# Reading an Interface: A Phosphoribosyl Transferase Domain Protein and Its Minibinder

Let's start with a tryptophan. It sits near the end of a helix in our target, a phosphoribosyl transferase domain protein from Pseudomonadota, and it offers a binder a broad aromatic face. The chain it belongs to is this one.

Target sequence: MKVYADLINQQHYQKVCIFDPHSDVVVALVDNVQVVKNHQFVRDVVNDLRSDFILVSPDAGSNKKIFELSGQLDGLPVIRADKIRDVRNGAIIGTEIYCDDLSGKTAVIVDDICAGGRTFIELAKKLKTKNCKEIILLVSHYEGTADEKKLMESGIDAIYTTDSLPGFVASEFLNVKNIWQFMPAQGEK

That residue is Trp180. Around it the site includes an N-terminal helix carrying Tyr4, Leu7 and Ile8, a strand running from Gln14 to Ile18, and a tail from Met183 to Glu188. Much of this surface is nonpolar, with backbone exposed along the strand.

Our binder is a 64-residue minibinder: two strands, a loop and a helix.

Starting binder sequence: QFSNSPRIPGMGFKKGPDGREKPVPFSIPLDVEDNPDLTDEERAEAIREFAEALIAATEEALAQ

Here is the predicted structure of the unmutated complex.
Amino acid sequence: MKVYADLINQQHYQKVCIFDPHSDVVVALVDNVQVVKNHQFVRDVVNDLRSDFILVSPDAGSNKKIFELSGQLDGLPVIRADKIRDVRNGAIIGTEIYCDDLSGKTAVIVDDICAGGRTFIELAKKLKTKNCKEIILLVSHYEGTADEKKLMESGIDAIYTTDSLPGFVASEFLNVKNIWQFMPAQGEK
Amino acid sequence: QFSNSPRIPGMGFKKGPDGREKPVPFSIPLDVEDNPDLTDEERAEAIREFAEALIAATEEALAQ
């Protein structure tokens, strides 16, 4: 990572914005760095939802970020989930959701990245057991490697992401927002 | 970590001749420097390609 940070620093940018990073290493090494949080991206997506919704934190590592998000969006309701893992090999053997019932609500899973999507498949199956009306997966970055058929079959009704990474195409299931609408804009029109 | 190479997307801002900051998008490949599956030449080429792309993107942004 240091070599890539050095190459960026040699350009002498006045500012470097990194949108919702999944690693803090680059933030430590890049000069003039500003982390852009996912708050406007999430707001843009949920403002189009006219149903009653609740934010879902997919694991304990996401809790701090999602509670900050909730605070910035006027205290939007949040529920938590935890992965249950086999201690010998780390495999996900279950997911626990800390709520009794989600009847009539749209569950909005919020995370920074979707790679293979296994975590979200298991979470969606568990959310369906809570009677939620709809499940939306909202990720800042999408690697394009997930099995979208399995994601749909798990009960996820739509994915929202940005065009921050290459290698995938928008569809009826995969909704792609332009990342630059969430970045600080100082350029020409 | 398995089949996926993580990336960190970002945007640099550099002041152009008109005094306005121009956006320069980039995407940092992770696990190149320490990837045991890469030869030294493959690693050097990946780093060179990123450097060249970054310089070109910066020049293109400033030309607007």

Everything here, structures and gains and losses alike, was computed; nothing was measured. Each trial was compared with the incumbent, the best design so far, which at first was the starting design.

## Trial 1: Pro9Ile/Lys15Leu/Leu30Thr

Pro9Ile/Lys15Leu/Leu30Thr likely made the design a tighter binder than the incumbent, so all three mutations were carried forward. Positions 9 and 15 lie on the binder's first strand, and 30 in the loop. Pro9 had packed against the target's His141, Ser164 and Leu165. Ile9 kept His141 and Leu165 and added a backbone-to-backbone hydrogen bond with Phe19. Position 15 exchanged a backbone hydrogen bond to Gln14 for side-chain packing on it, while Thr30 stayed against Met1 as Leu30 had. Proline's ring limits backbone hydrogen bonding, so its removal may have helped, but the trial can't separate the three.

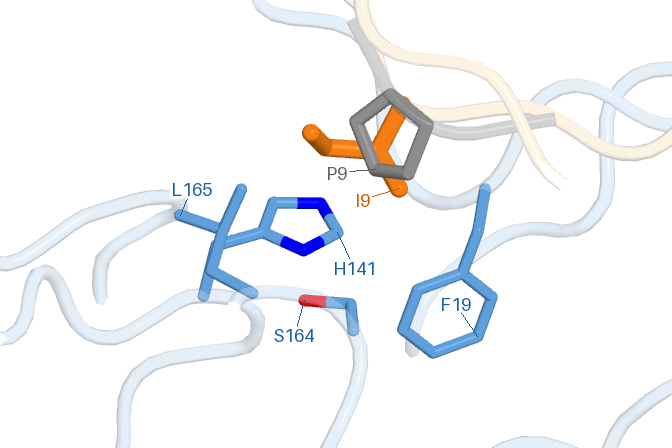
Pro9Ile in close-up, old side chain gray and new one orange, with target residues Phe19, His141, Ser164 and Leu165 in blue. Each close-up shows one of several predicted models, with close polar atoms joined by dashes; the discussion ignores those that don't recur across predictions.

## Trial 2: Gly12Leu

Outcome of Gly12Leu: predicted to destabilize the complex with the target, and severely. The incumbent stood. Gly12, on the first strand, had only brushed the target's Tyr13, Lys15 and Val16. Leu12 packed on Tyr13 and Val16, and elsewhere the binder's Glu21 gained a salt bridge with the target's Lys15. On contacts alone this should look good, so they don't explain the result. One inference is that there is little room here for a side chain.

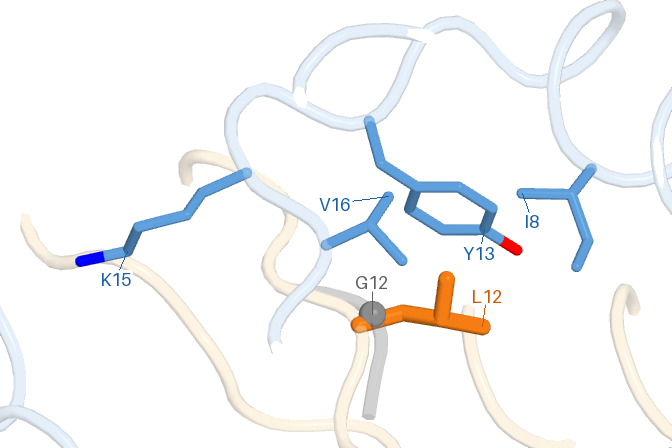
Gly12Leu in close-up, with target residues Ile8, Tyr13, Lys15 and Val16.

## Trial 3: Pro6Val/Pro23Phe/Ser27Thr

Variant Pro6Val/Pro23Phe/Ser27Thr: predicted target affinity, versus the incumbent, similar. None of it was kept. In the loop before the first strand, Pro6 had packed on the target's His22; Val6 held no steady contact. On the second strand, Phe23 packed on Trp180 just as Pro23 had, and position 27 grazed Leu165 either way. The preserved Trp180 contact probably helped keep things level.

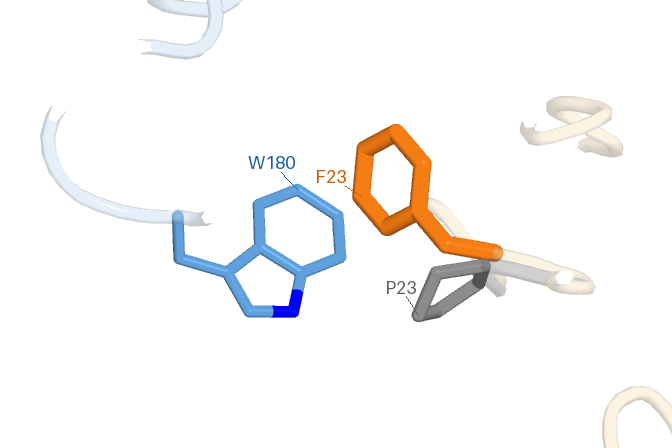
Pro23Phe in close-up, with target residue Trp180.

## Trial 4: Arg20Asn

On the matter of Arg20Asn, binding was predicted to be unaffected, and the incumbent stayed. Position 20 is on the second strand. Arginine is long and positively charged, asparagine short and neutral, yet neither made a steady contact with the target. With nothing to lose there, the flat result is unsurprising.

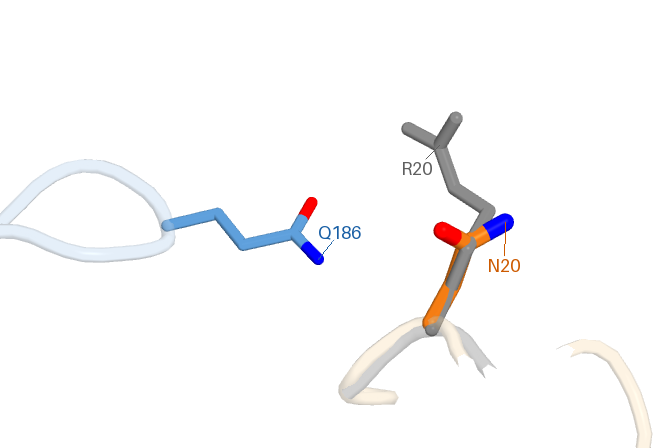
Arg20Asn in close-up, with target residue Gln186.

## Trial 5: Ile28Gln

Variant Ile28Gln: a predicted loss of affinity, so the incumbent stayed. Ile28, on the second strand, had packed on the target's Met1, Tyr4 and Ile8. Gln28 kept only Tyr4. The binder's Arg7 gained a salt bridge with the target's Glu143, but that evidently did not make up the difference. The likely reason is polarity: glutamine's amide suits a nonpolar patch less well than isoleucine does.

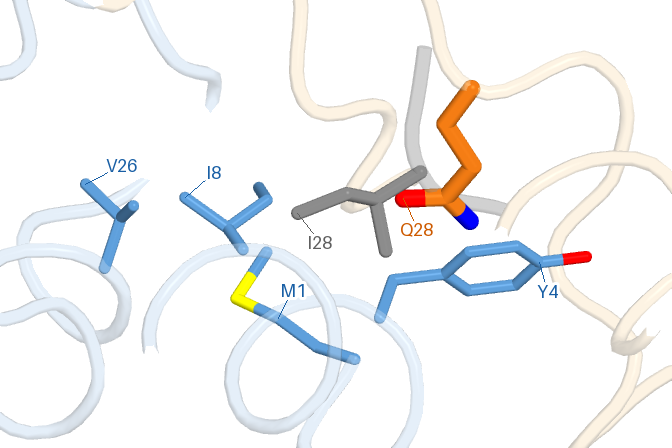
Ile28Gln in close-up, with target residues Met1, Tyr4, Ile8 and Val26.

## Trial 6: Pro23Leu

Pro23Leu likely made the design neither a tighter nor a looser binder than the incumbent, which remained in place. This is position 23 again, now mutated alone. Pro23 had packed on the target's Trp180, and so did Leu23. Both side chains are nonpolar, which may be all that this contact needs.

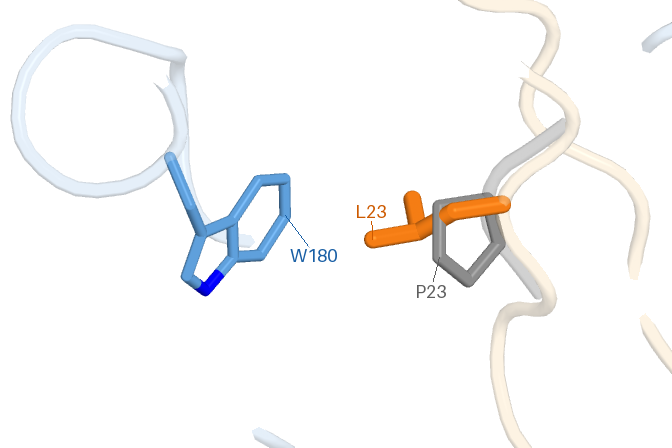
Pro23Leu in close-up, with target residue Trp180.

## Trial 7: Phe50Leu

Outcome of Phe50Leu: predicted to leave the complex with the target about as stable as before. It was not adopted. Phe50, on the binder's helix, had packed on the target's Tyr4, Leu7 and Ile8; the smaller Leu50 held only Leu7. Meanwhile the binder's Thr30 picked up Tyr4, through both packing and a backbone hydrogen bond. Those new contacts may have offset the lost ones.

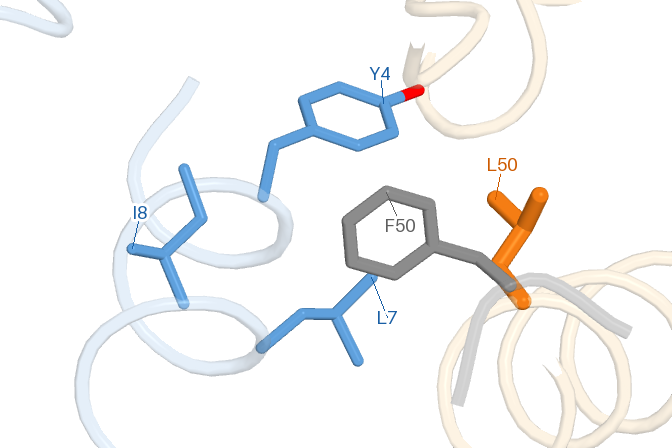
Phe50Leu in close-up, with target residues Tyr4, Leu7 and Ile8.

## Trial 8: Arg20Asn/Glu21Thr/Ala46Phe

Variant Arg20Asn/Glu21Thr/Ala46Phe: predicted target affinity, versus the incumbent, similar. The incumbent carried on. Position 20 again had no steady contact. Beside it on the second strand, Glu21 had grazed the target's Gln14, Lys15 and Gln186, while Thr21 grazed Glu188. On the helix, Phe46 touched Tyr4 as lightly as Ala46 had, despite its much larger ring. Weak contacts were replaced by weak contacts, which fits the result.

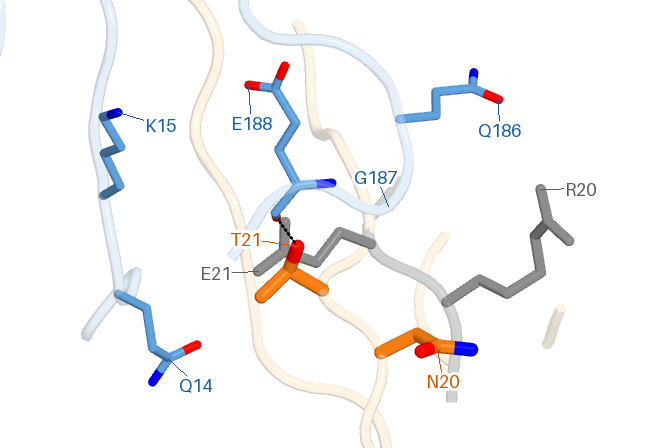
Glu21Thr and Arg20Asn in close-up, with target residues Gln14, Lys15, Gln186, Gly187 and Glu188.

## Trial 9: Gly12Asp

On the matter of Gly12Asp, binding was predicted to suffer badly, and the incumbent stayed. Gly12 had made only light contact with the target's Tyr13, Lys15 and Val16. For Asp12 the modelling gave no placement reliable enough to read contacts from, so the interface can't tell us why. Still, leucine and aspartate differ greatly in polarity, and both were predicted to be very costly here. What they share is a side chain larger than glycine's, which again suggests tight quarters.

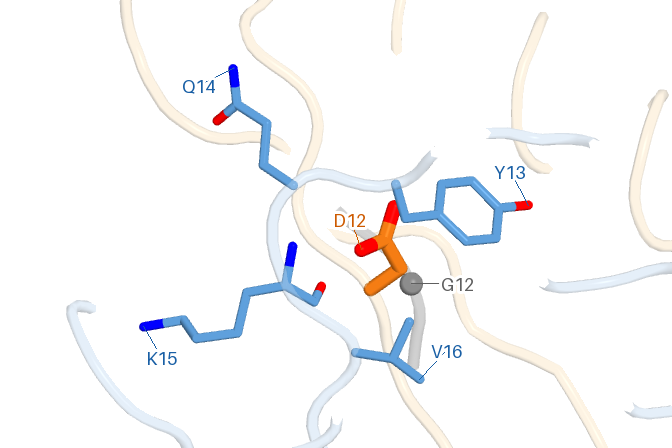
Gly12Asp in close-up, with target residues Tyr13, Gln14, Lys15 and Val16.

## Trial 10: Leu15Met/Arg20Glu/Pro29Leu

Variant Leu15Met/Arg20Glu/Pro29Leu: a predicted loss of affinity, and the incumbent stood. On the first strand, Leu15 had packed on the target's Gln14; Met15 made a backbone hydrogen bond to it instead. Position 20 touched nothing steadily before or after. On the second strand, Pro29 had packed on Tyr4, which Leu29 merely grazed, and the binder's Ile28 lost the target's Ile8. The weaker hold on that nonpolar patch may have contributed, though the trial doesn't isolate any one mutation.

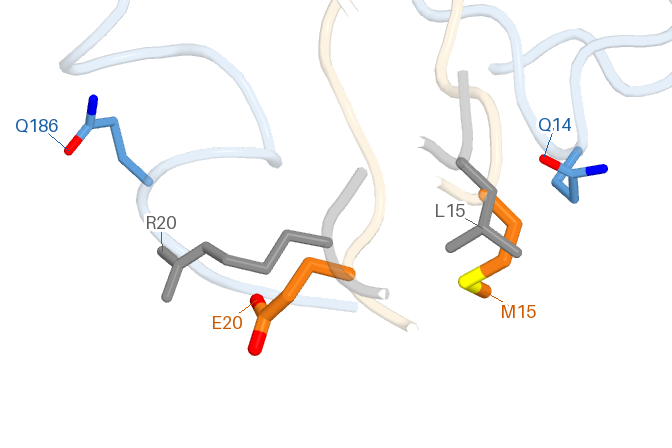
Leu15Met and Arg20Glu in close-up, with target residues Gln14 and Gln186.

## Trial 11: Ile8Thr/Pro29Ala/Ala51Leu

Ile8Thr/Pro29Ala/Ala51Leu likely made the design a looser binder than the incumbent, which was retained. The binder's Ile8, on the first strand, had packed on the target's Met1, Ile18 and Val26; Thr8 lost Met1. Ala29 only skimmed Tyr4, where Pro29 had packed. On the helix, Leu51 kept Ala51's contact with Leu7. Threonine is more polar than isoleucine and alanine is smaller than proline, so either could have cost something; the trial can't say which.

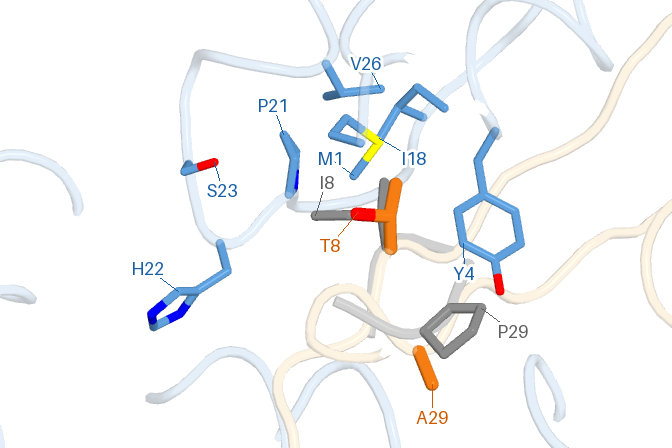
Ile8Thr and Pro29Ala in close-up, with target residues Met1, Tyr4, Ile18, Pro21, His22, Ser23 and Val26.

## Trial 12: Asn4Gln/Val24Leu/Glu33Phe

Outcome of Asn4Gln/Val24Leu/Glu33Phe: predicted to destabilize the complex with the target. The incumbent stayed. In the loop, Glu33's side chain had hydrogen-bonded to the backbone of the target's Met1 and Val3; Phe33 only packed on Tyr4. Near the binder's start, Asn4 had packed on Ala115, while Gln4 just skimmed His22. Leu24, on the second strand, kept Val24's packing on Tyr13. Phenylalanine's side chain can't replace glutamate's hydrogen bonds, a plausible part of the loss, though three mutations came together.

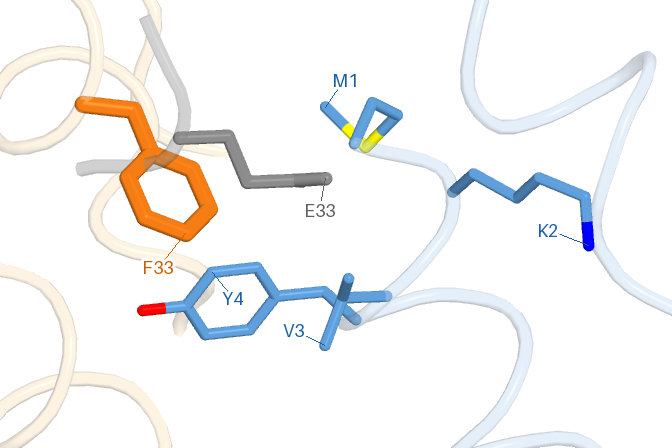
Glu33Phe in close-up, with target residues Met1, Lys2, Val3 and Tyr4.

## Trial 13: Glu21Asp/Phe26Tyr/Phe50Leu

Variant Glu21Asp/Phe26Tyr/Phe50Leu: predicted target affinity, versus the incumbent, lower. Nothing was carried forward. On the second strand, Asp21 gained a backbone hydrogen bond to the target's Gln186. Phe26 had packed on Ile8, Val16 and Ile18, but Tyr26 kept only Ile8. Leu50, on the helix, held Tyr4 and Leu7. Since Phe50Leu alone was about neutral, suspicion shifts to the other two or to the combination. Tyrosine's added hydroxyl, among nonpolar neighbors, is one candidate.

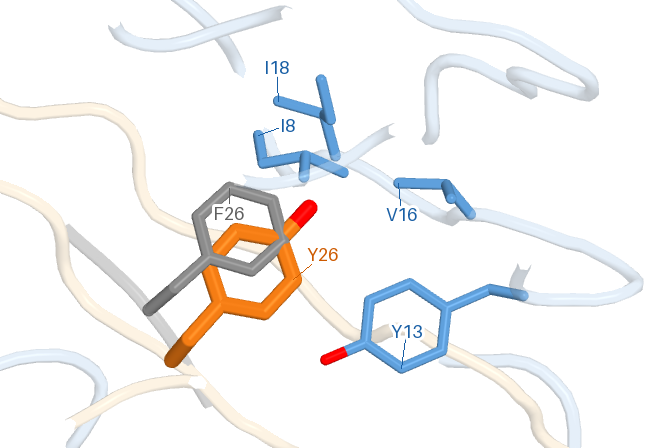
Phe26Tyr in close-up, with target residues Ile8, Tyr13, Val16 and Ile18.

## Trial 14: Gly10Val

On the matter of Gly10Val, binding was predicted to improve, and the mutation joined the incumbent. Gly10, on the first strand, had barely met the target's Cys17 and Ile18; Val10 packed on Ile18. The modelled pose also shifted. The binder's Arg7 now hydrogen-bonded through its side chain to the backbone of Ser164 and packed on Pro166, while Ile9 gave up its backbone bond with Phe19. A nonpolar side chain meeting a nonpolar residue is a sensible reason for the gain, though the shift may matter as well.

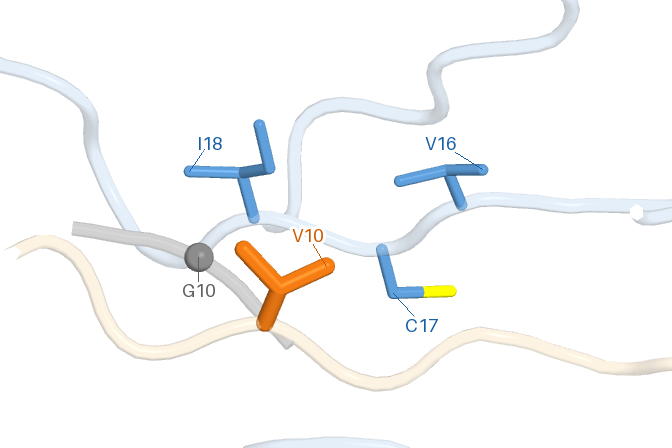
Gly10Val in close-up, with target residues Val16, Cys17 and Ile18.

## Trial 15: Pro25Gln

Variant Pro25Gln: a large predicted loss of affinity, so the incumbent stayed. Pro25, on the second strand, had packed on the target's Trp180. Gln25 hydrogen-bonded to Trp180 and to the backbone of Ser164. Ile9 recovered its bond with Phe19, but Arg7 lost both Ser164 and Pro166. This mix of gains and losses doesn't account for so large a drop. Perhaps polar glutamine simply suits the aromatic face less well than proline.

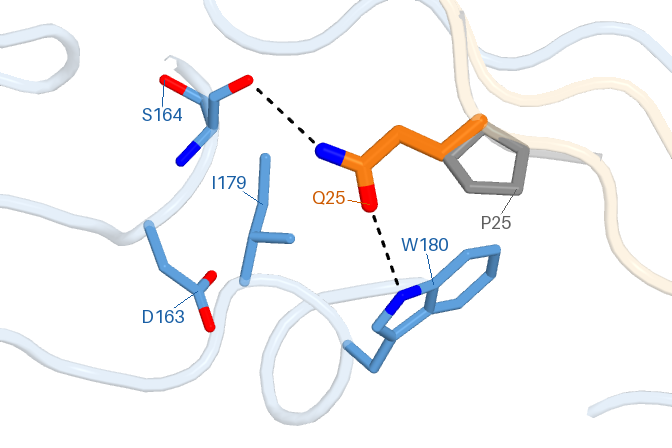
Pro25Gln in close-up, the old binder laid onto the new pose, with target residues Asp163, Ser164, Ile179 and Trp180.

## The best design of the run

The best design was the one from trial 14, carrying Pro9Ile, Gly10Val, Lys15Leu and Leu30Thr. It was predicted to bind far better than the starting design, and its modelled interface was confident.

Final binder sequence: QFSNSPRIIVMGFKLGPDGREKPVPFSIPTDVEDNPDLTDEERAEAIREFAEALIAATEEALAQ

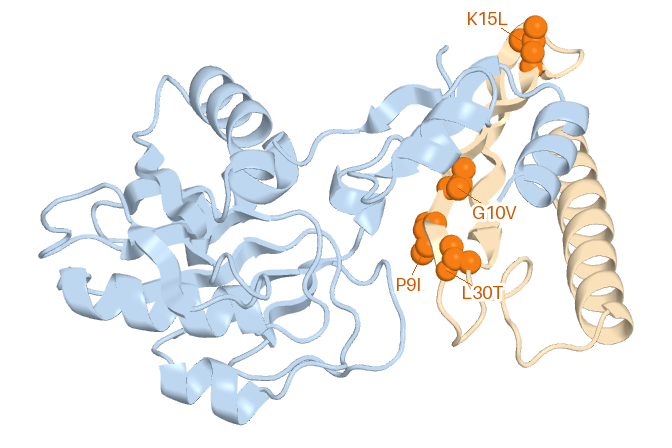
The whole final complex, target pale blue and binder pale orange, with the side chains that differ from the start as orange spheres.

## What this target wants from a binder

The predictions favor a nonpolar second strand. Position 28 wants a side chain like isoleucine against Met1, Tyr4 and Ile8, and position 25 favors proline over glutamine beside Trp180. Position 23 is more forgiving: proline and leucine performed alike, as did phenylalanine in company. Phe26 and Pro29 look worth keeping, but they were only tested alongside other mutations.

On the first strand, position 10 favors valine over glycine, while position 12 favors glycine over both side chains tried. Isoleucine at 9 and leucine at 15 arrived in a winning set, so their separate worth is unknown.

In the loop, Glu33 offers hydrogen bonds to the target's exposed backbone, and losing them coincided with a weaker prediction. On the helix, position 50 accepts phenylalanine or leucine against Leu7. Position 20 hardly matters to the contacts.

What should be avoided, then, is bulk at position 12 and glutamine at 25 or 28. And a new contact is no guarantee: Gly12Leu and Pro25Gln both gained some, and both were predicted to bind much worse.